# Mutating a minibinder against an aldo/keto reductase

The target is an aldo/keto reductase family oxidoreductase from Lactobacillales.

Target sequence: MQTDYIDLMLIHWVVSDYEGTYQALQEAYQAGQLKAIGLSNFNQEQIKGILAKFSVKPAVLQNEMHVFQQQVAMRQFCHENDIQFESWAPFGEGKENIFNHPLLTTIGSRYHKTAAQVILRFLLQEGVVAIPKSANSERMKQNFEVFDFELSAKDMEAIRQLDRGHGLFGWNE

Starting binder: QKIPLEFRARQKFNGKEFDFIKEVEIDNPKDIQELIDRLLELFRLIRKRDPNKPFLKVSIADLLKEFLEEQ

Co-folded model of the target and the binder:
């Protein structure tokens, strides 16, 4: 029966014994009880340590990502290691006037979309999964119509230029 | 220090798929095996639910919430 497993279990934050935690997850994976192991809020050095020590690779990395911190280096690292990148706080929790940002609202007006819809479409076109922490992912998709338009290459590049290379919440690794 | 985890499980119930995405905390890496065993037991119970017999008048979400609160 394919129903005697959990699809994914991830370490939500780095804790002092994250390697011992990963070892326990790897044992459950090897027993067939987990189909994937994930990491969240890890930096590149911590992930490299996991990859060097353990034979079961993490399938998912979830980190802060939005238009002001686009995680270009980490996303490339994940791609090279077959790790799916996932974004938390895709709207930066509203910080930095993100919903009324002049570039995002100007782009949105050309497609008859809000800044929020532009942000979600940008993430989609970047190959990034957005997982809201406290909301049903199906409800999120139903509430934001983002599959009926496509950002041009020029608009995508303009949004990439918003990247500041650092986070908004004080979590730096 | 609590160890914060998130699990995701796709389960079929009455021919319909449900995605469970939940955060849970444990005290010790050794608790992971117990957590997984209890989650799998809960999912077996959910899959056995007969829609014509109300499962103690609780939803699947309520069962999962109750189970996680026992942690």
């Amino acid at each position: 029966m394919q129903t005697d497993y959990i699809d994914l279990m991830l370490i939500h934050w780095v804790v002092s014994d994250y390697e011992g935690t990963y070892q326990a997850l790897q044992e459950a994976y090897q027993a067939g009880q987990l189909k994937a192991i994930g990491l969240s809020n890890f930096n590149q050095e911590q992930i490299k340590g996991i990859l060097a020590k353990f034979s079961v690779k993490p399938a998912v990395l979830q980190n802060e990502m939005h238009v002001f911190q686009q995680q270009v280096a980490m996303r490339q690292f994940c791609h090279e290691n077959d790790i799916q990148f996932e974004s938390w706080a895709p709207f930066g929790e509203g910080k930095e006037n993100i919903f009324n940002h002049p570039l995002l609202t100007t782009i949105g007006s050309r497609y008859h979309k809000t800044a929020a819809q532009v942000i979600l479409r940008f993430l989609l076109q970047e190959g990034v999964v957005a997982i809201p922490k406290s909301a049903n992912s199906e409800r999120m998709k139903q509430n934001f119509e983002v599959f009926d338009f496509e950002l041009s290459a020029k608009d995508m590049e303009a949004i990439r230029q918003l990247d500041r290379g650092h986070g908004l919440f004080g979590w730096n690794e | 220090q609590k160890i914060p985890l998130e699990f995701r499980a796709r389960q079929k119930f009455n021919g319909k798929e449900f995605d469970f995405i939940k955060e849970v905390e444990i005290d010790n890496p050794k608790d992971i095996q117990e957590l997984i065993d209890r989650l799998l037991e809960l999912f077996r119970l959910i899959r056995k639910r007969d829609p014509n017999k109300p499962f103690l008048k609780v939803s699947i979400a309520d069962l999962l919430k109750e189970f996680l609160e026992e942690q």

All structures and binding outcomes here are computed predictions, not measurements.

## Variant 1: L5R/R8N/R44Y

Binder Leu5 rests on target Ile11, while Arg8 and Arg44 form salt bridges with target Glu86 and Asp4. L5R/R8N/R44Y seems to diminish predicted affinity sharply. No reliable pose emerges. Putting a charge on a hydrophobic contact while removing both bridging arginines plausibly costs too much.

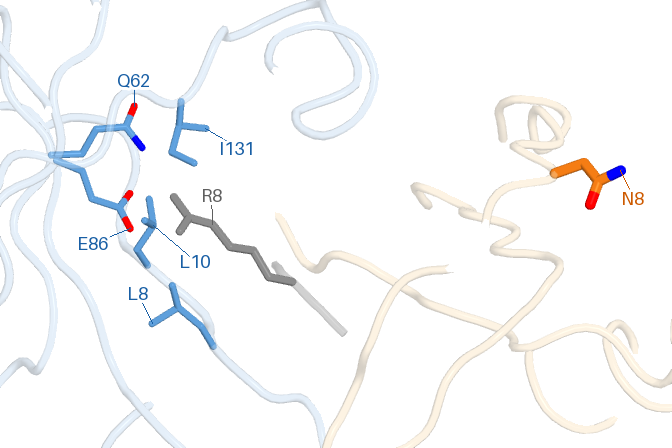
R8N laid onto the starting pose near target Leu8 and Glu86, with the old side chain gray, the new one orange and target residues blue. Each close-up shows one of several predicted models, with close polar atoms joined by dashes; the text follows the consensus of the predictions, so the two can differ.

## Variant 2: P29R/L39V/L40Q

In the binder's first helix, Pro29 touches target Gly20 and Thr21, Leu39 target Ile6, and Leu40 target Asp4, Tyr5 and Gln33. The model suggests that these mutations leave affinity far lower. Arg29 reaches target Asp17 and Gln40 adds hydrogen bonds, but binder Arg47 loses its bridge to target Asp4. New polar contacts may not repay the reduced hydrophobic surface.

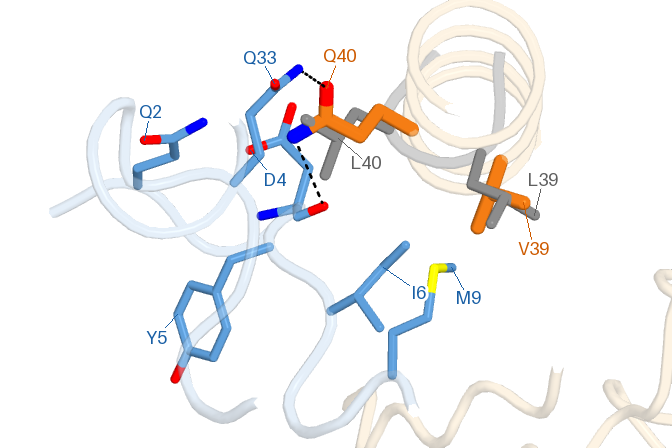
L40Q and L39V beside target Asp4, Ile6 and Gln33.

## Variant 3: R8V/L39F/L40Y

Here the binder's Arg8, partner of target Glu86, becomes valine, and its leucines facing target Asp4 through Ile6 become aromatic. Predicted binding is greatly diminished. Val8 keeps the backbone pairing but cannot form a salt bridge. The pose shifts, perhaps to fit the rings, and binder Arg44 loses its bridge too.

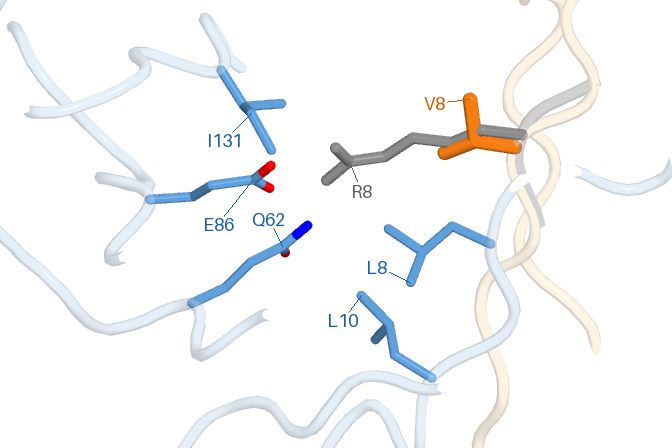
R8V near target Leu8 and Glu86.

## Variant 4: E23A/L35G/L39I

Binder Glu23, Leu35 and Leu39 contact target His12, Met9 and Ile6, respectively. The computed verdict on E23A/L35G/L39I: probably neutral, so the start remains the incumbent. Ala23 and Gly35 offer little contact, but Ile39 still meets target Ile6. Binder Leu5 and Phe7 now touch target Met9, which may compensate.

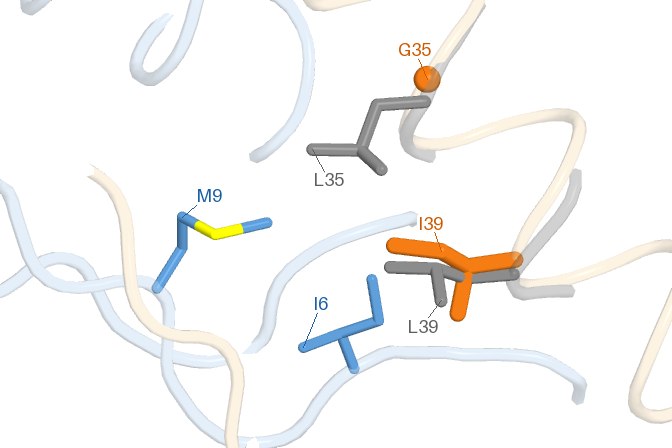
L39I and L35G with target Ile6 and Met9.

## Variant 5: E6Q/Q33L/S59A

Binder Glu6 pairs backbones with target Leu10, binder Gln33 hydrogen-bonds to the target's own Gln33, and Ser59 has no lasting contact. With E6Q/Q33L/S59A applied, binding is predicted to be enhanced, and this becomes the incumbent. Gln6 keeps the pairing, Leu33 lies against target Ala28, and binder Phe7 gains target Met9. The new hydrophobic contacts or the removed negative charge could be responsible.

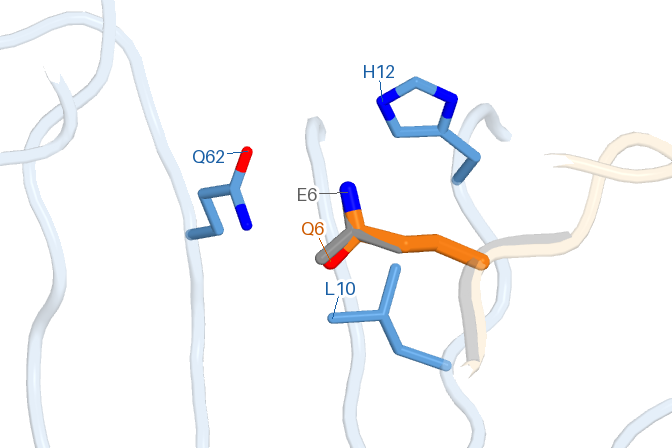
E6Q near target Leu10, His12 and Gln62.

## Variant 6: A9S/L42I/K57R

Binder Ala9 grazes target Ile6 and Asp7; Leu42 and Lys57 have no regular target partner. A9S/L42I/K57R seems to diminish modelled affinity. Ser9 adds only a faint touch on target Tyr5, so the contacts do not explain the decline.

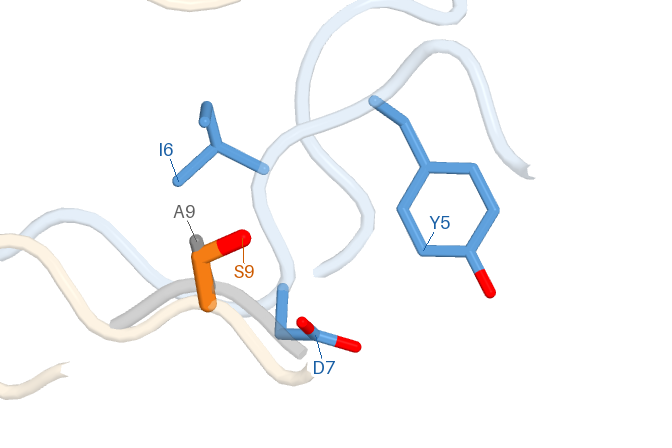
A9S beside target Tyr5, Ile6 and Asp7.

## Variant 7: K2L/A9S/D31Y

A9S returns with mutations at binder Lys2, which brushes target Val15, and Asp31, which lies off the interface. The model suggests that affinity stays about where it was, and the incumbent stands. Contacts hardly change. This hints that L42I or K57R caused the previous drop, although neither is tested alone.

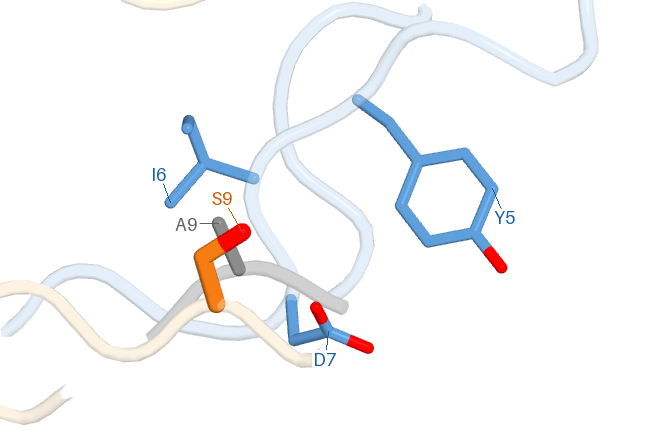
A9S with target Tyr5 through Asp7.

## Variant 8: F13A/N28E/R47N

Here binder Arg47, which leans on target Gln2 in the incumbent, is mutated alongside the noncontacting Phe13 and Asn28. Predicted binding is diminished. Asn47 hydrogen-bonds to the backbone of target Met1 and other polar contacts appear, but binder Phe7 and Leu40 lose target Met9 and Ile6. That packing may be worth more.

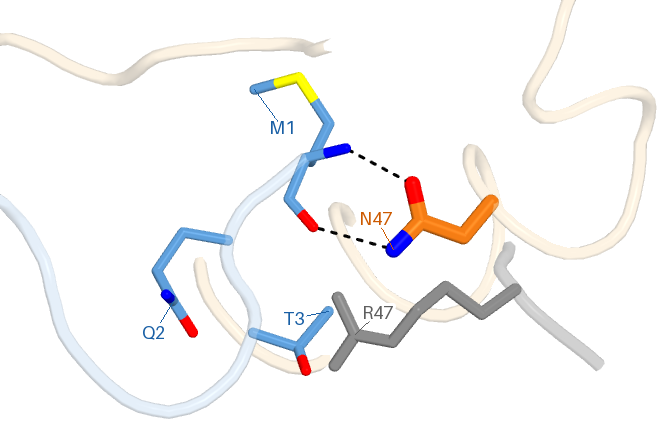
R47N near target Met1, Gln2 and Thr3.

## Variant 9: I3F/Q11E/I32M

Binder Ile3 sits on target Thr21, Gln11 skims target Thr3 and Tyr5, and Ile32 meets target Ala24 and Leu25. The prediction for I3F/Q11E/I32M: probably a worse binder. Met32 keeps those partners, Phe3 moves to target Val15 and Asp17, and Glu11 touches target Met1. The pose shifts and binder Leu40 loses target Ile6, suggesting that the new shapes disturb the fit.

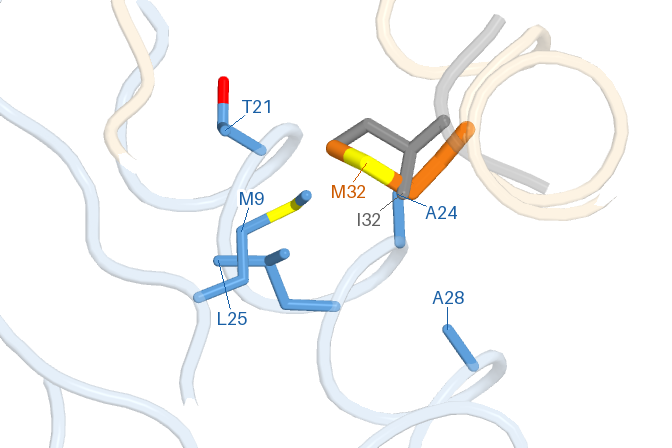
I32M facing target Ala24 and Leu25.

## Variant 10: L5F/Q11E/L39N

Binder Leu5 and Leu39 cover target Met9 and Ile6, while Gln11 is peripheral. With L5F/Q11E/L39N applied, binding is expected to be much reduced. Phe5 spreads over target Met9, Ile11, Thr21 and Leu25, but the binder's N-terminus sheds contacts and Asn39 scarcely reaches target Ile6. The ring may displace the strand, and asparagine is a poor match for a hydrophobic side chain.

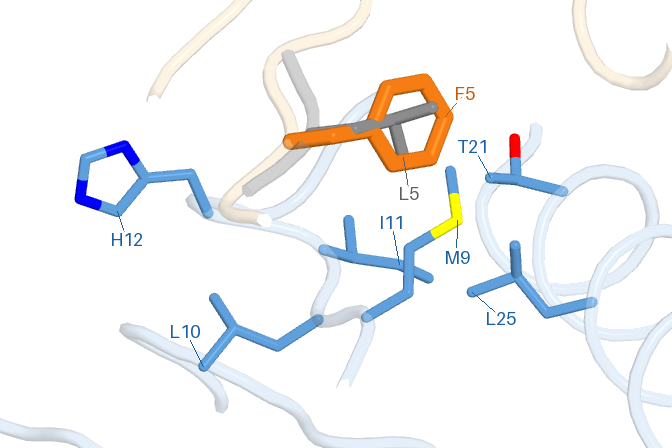
L5F among target Met9, Ile11, Thr21 and Leu25.

## Variant 11: Q6I/K12Y/I32W

Binder Gln6 pairs with target Leu10, Ile32 rests on target Ala24 and Leu25, and Lys12 has no consistent contact. Q6I/K12Y/I32W seems to diminish computed affinity severely. The complex cannot be placed confidently. Tryptophan may be too large to sit against the target helix, but that is a guess.

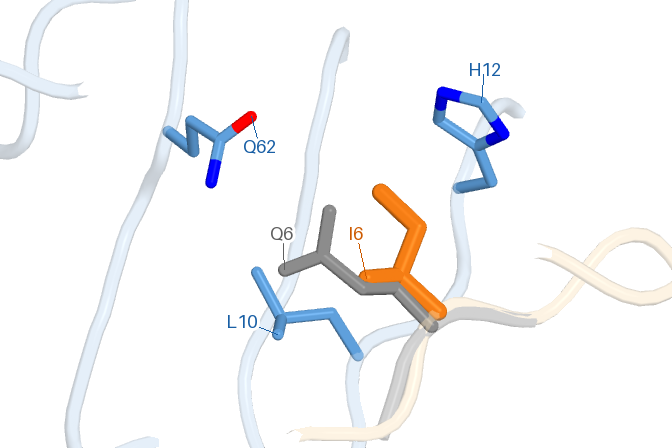
Q6I with target Leu10, His12 and Gln62.

## Variant 12: A9S/F18Y/L56T

Binder Ala9 lightly touches target Ile6 and Asp7; Phe18 and Leu56 lie outside the interface. The model suggests that A9S/F18Y/L56T leaves affinity higher, making it the incumbent. Ser9 remains marginal, and Tyr18 and Thr56 find no target partner, so contacts do not explain the gain. An effect on the binder's own fold is possible.

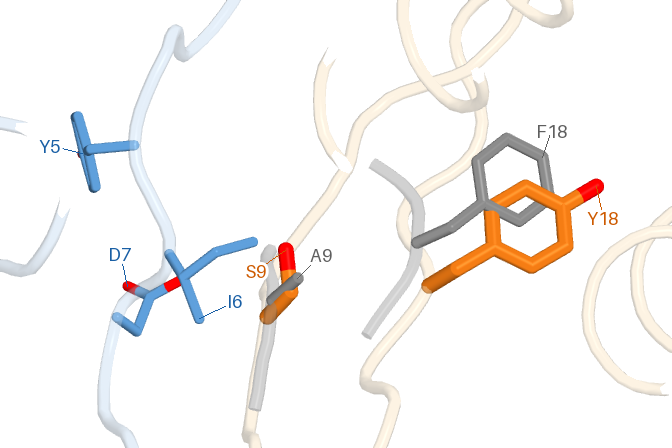
A9S and F18Y, with target Tyr5, Ile6 and Asp7.

## Variant 13: L5A/K12F/L40Y

Here the mutations fall on binder Leu5, which contacts target Met9, Lys12, which grazes target Met1, and Leu40, which covers target Asp4 through Ile6. Modelled binding is strongly diminished. Ala5 hardly reaches the target. Tyr40 adds hydrogen bonds to the target backbone, yet binder Arg44 loses its salt bridge, as in variant 3. Tyrosine may crowd that pair, while alanine probably leaves a gap.

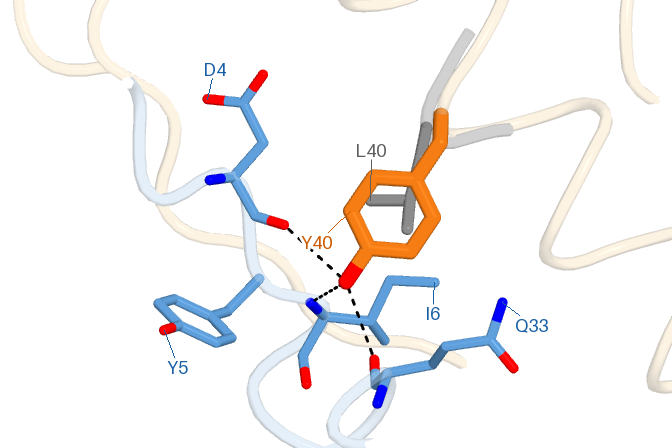
L40Y against target Asp4, Tyr5, Ile6 and Gln33.

## Variant 14: E23R/I36Y/R44M

Binder Glu23 touches target His12, Ile36 nestles among target Met9, Gln33 and Leu34, and Arg44 pairs with target Asp4. The computed call on E23R/I36Y/R44M: probably a far worse binder. Arg23 hydrogen-bonds to target His12, but Tyr36 turns toward target Asp4 and Tyr5, and Met44 disengages. Losing both a hydrophobic anchor and a salt bridge likely dominates.

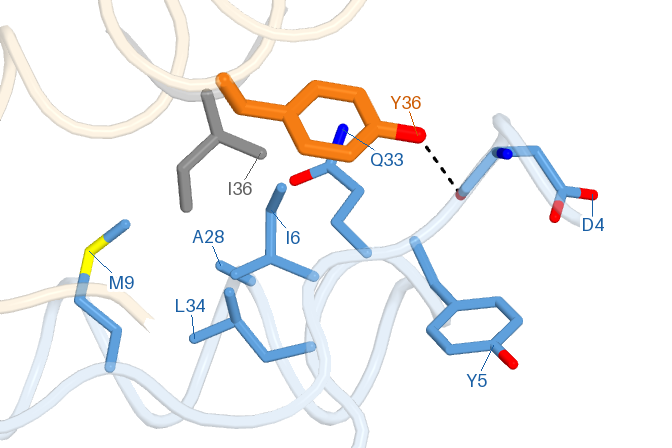
I36Y amid target Asp4, Tyr5, Met9, Gln33 and Leu34.

## Variant 15: Q6I/L45R/E70L

Of binder Gln6, Leu45 and Glu70, only Gln6 steadily engages the target, at Leu10. With Q6I/L45R/E70L applied, binding is predicted to be reduced. Ile6 preserves the backbone pairing and also touches target His12. The contacts give no clear reason for the loss; the helix mutations might unsettle the binder itself.

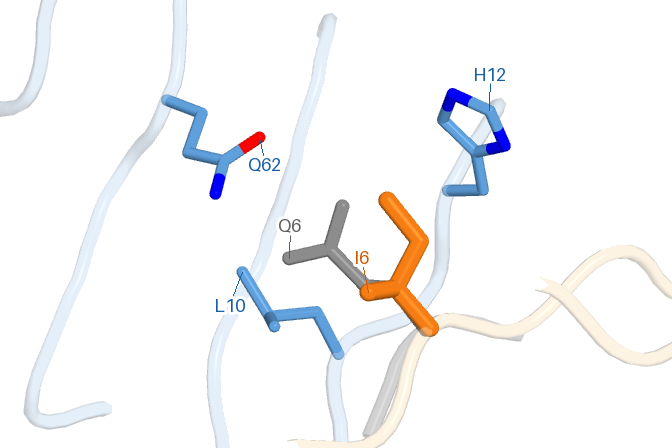
Q6I beside target Leu10 and His12.

## Variant 16: L5T/Q6A/Q11Y

Binder Leu5, Gln6 and Gln11 engage target Met9, Leu10 and Thr3, respectively. L5T/Q6A/Q11Y seems to diminish predicted affinity drastically. No trustworthy pose results. Smaller side chains at positions 5 and 6 may leave the paired strand too little support.

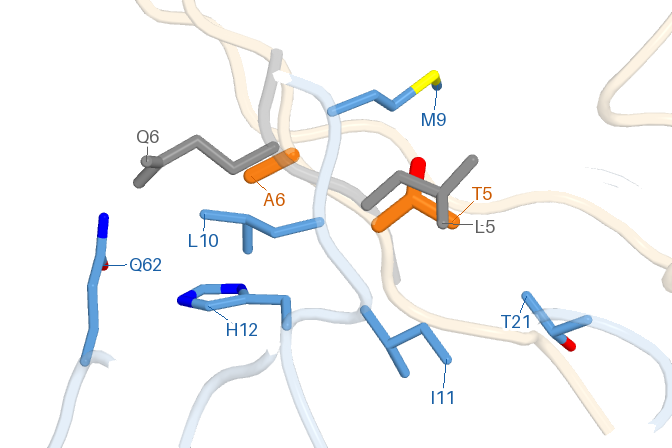
Q6A and L5T near target Met9, Leu10 and Ile11.

## What this target wants

The best design is variant 12, which carries E6Q/A9S/F18Y/Q33L/L56T/S59A and is predicted to bind far better than the start.

Final binder: QKIPLQFRSRQKFNGKEYDFIKEVEIDNPKDILELIDRLLELFRLIRKRDPNKPFTKVAIADLLKEFLEEQ

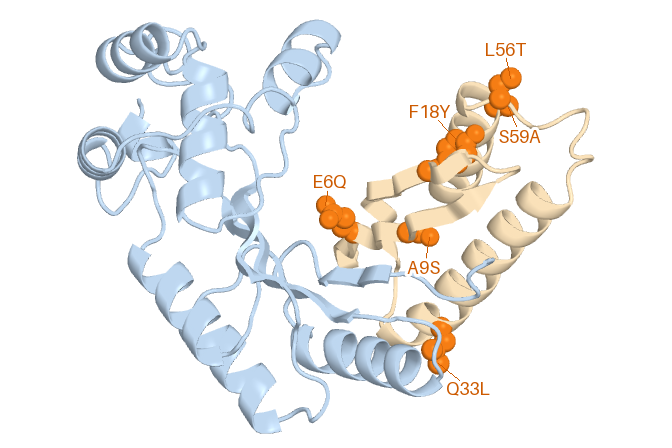
The final complex, with the target pale blue, the binder pale orange and the mutated side chains as orange spheres.

The predictions favor a binder strand whose Pro4, Gln6, Arg8 and Arg10 hydrogen-bond through their backbones along target Asp7 to His12. Binder Leu5 and Phe7 supply hydrophobic cover for target Met9 and Ile6, and Arg8 answers the charge of target Glu86.

On the binder helix, they favor medium aliphatic side chains: Ile32 and Leu33 against target Ala24, Leu25 and Ala28, Ile36 against target Met9 and Leu34, and Leu39 (or isoleucine) and Leu40 around target Ile6. Arg44 holds the salt bridge to target Asp4.

They disfavor aromatics at binder positions 32, 36, 39 and 40, polar residues at 39 and 40, and the replacements tried for Leu5, Arg8 and Arg44. Extra hydrogen bonds repeatedly fail to rescue variants that lose packing or salt bridges. Because every variant combines mutations, these preferences are inferences rather than isolated effects.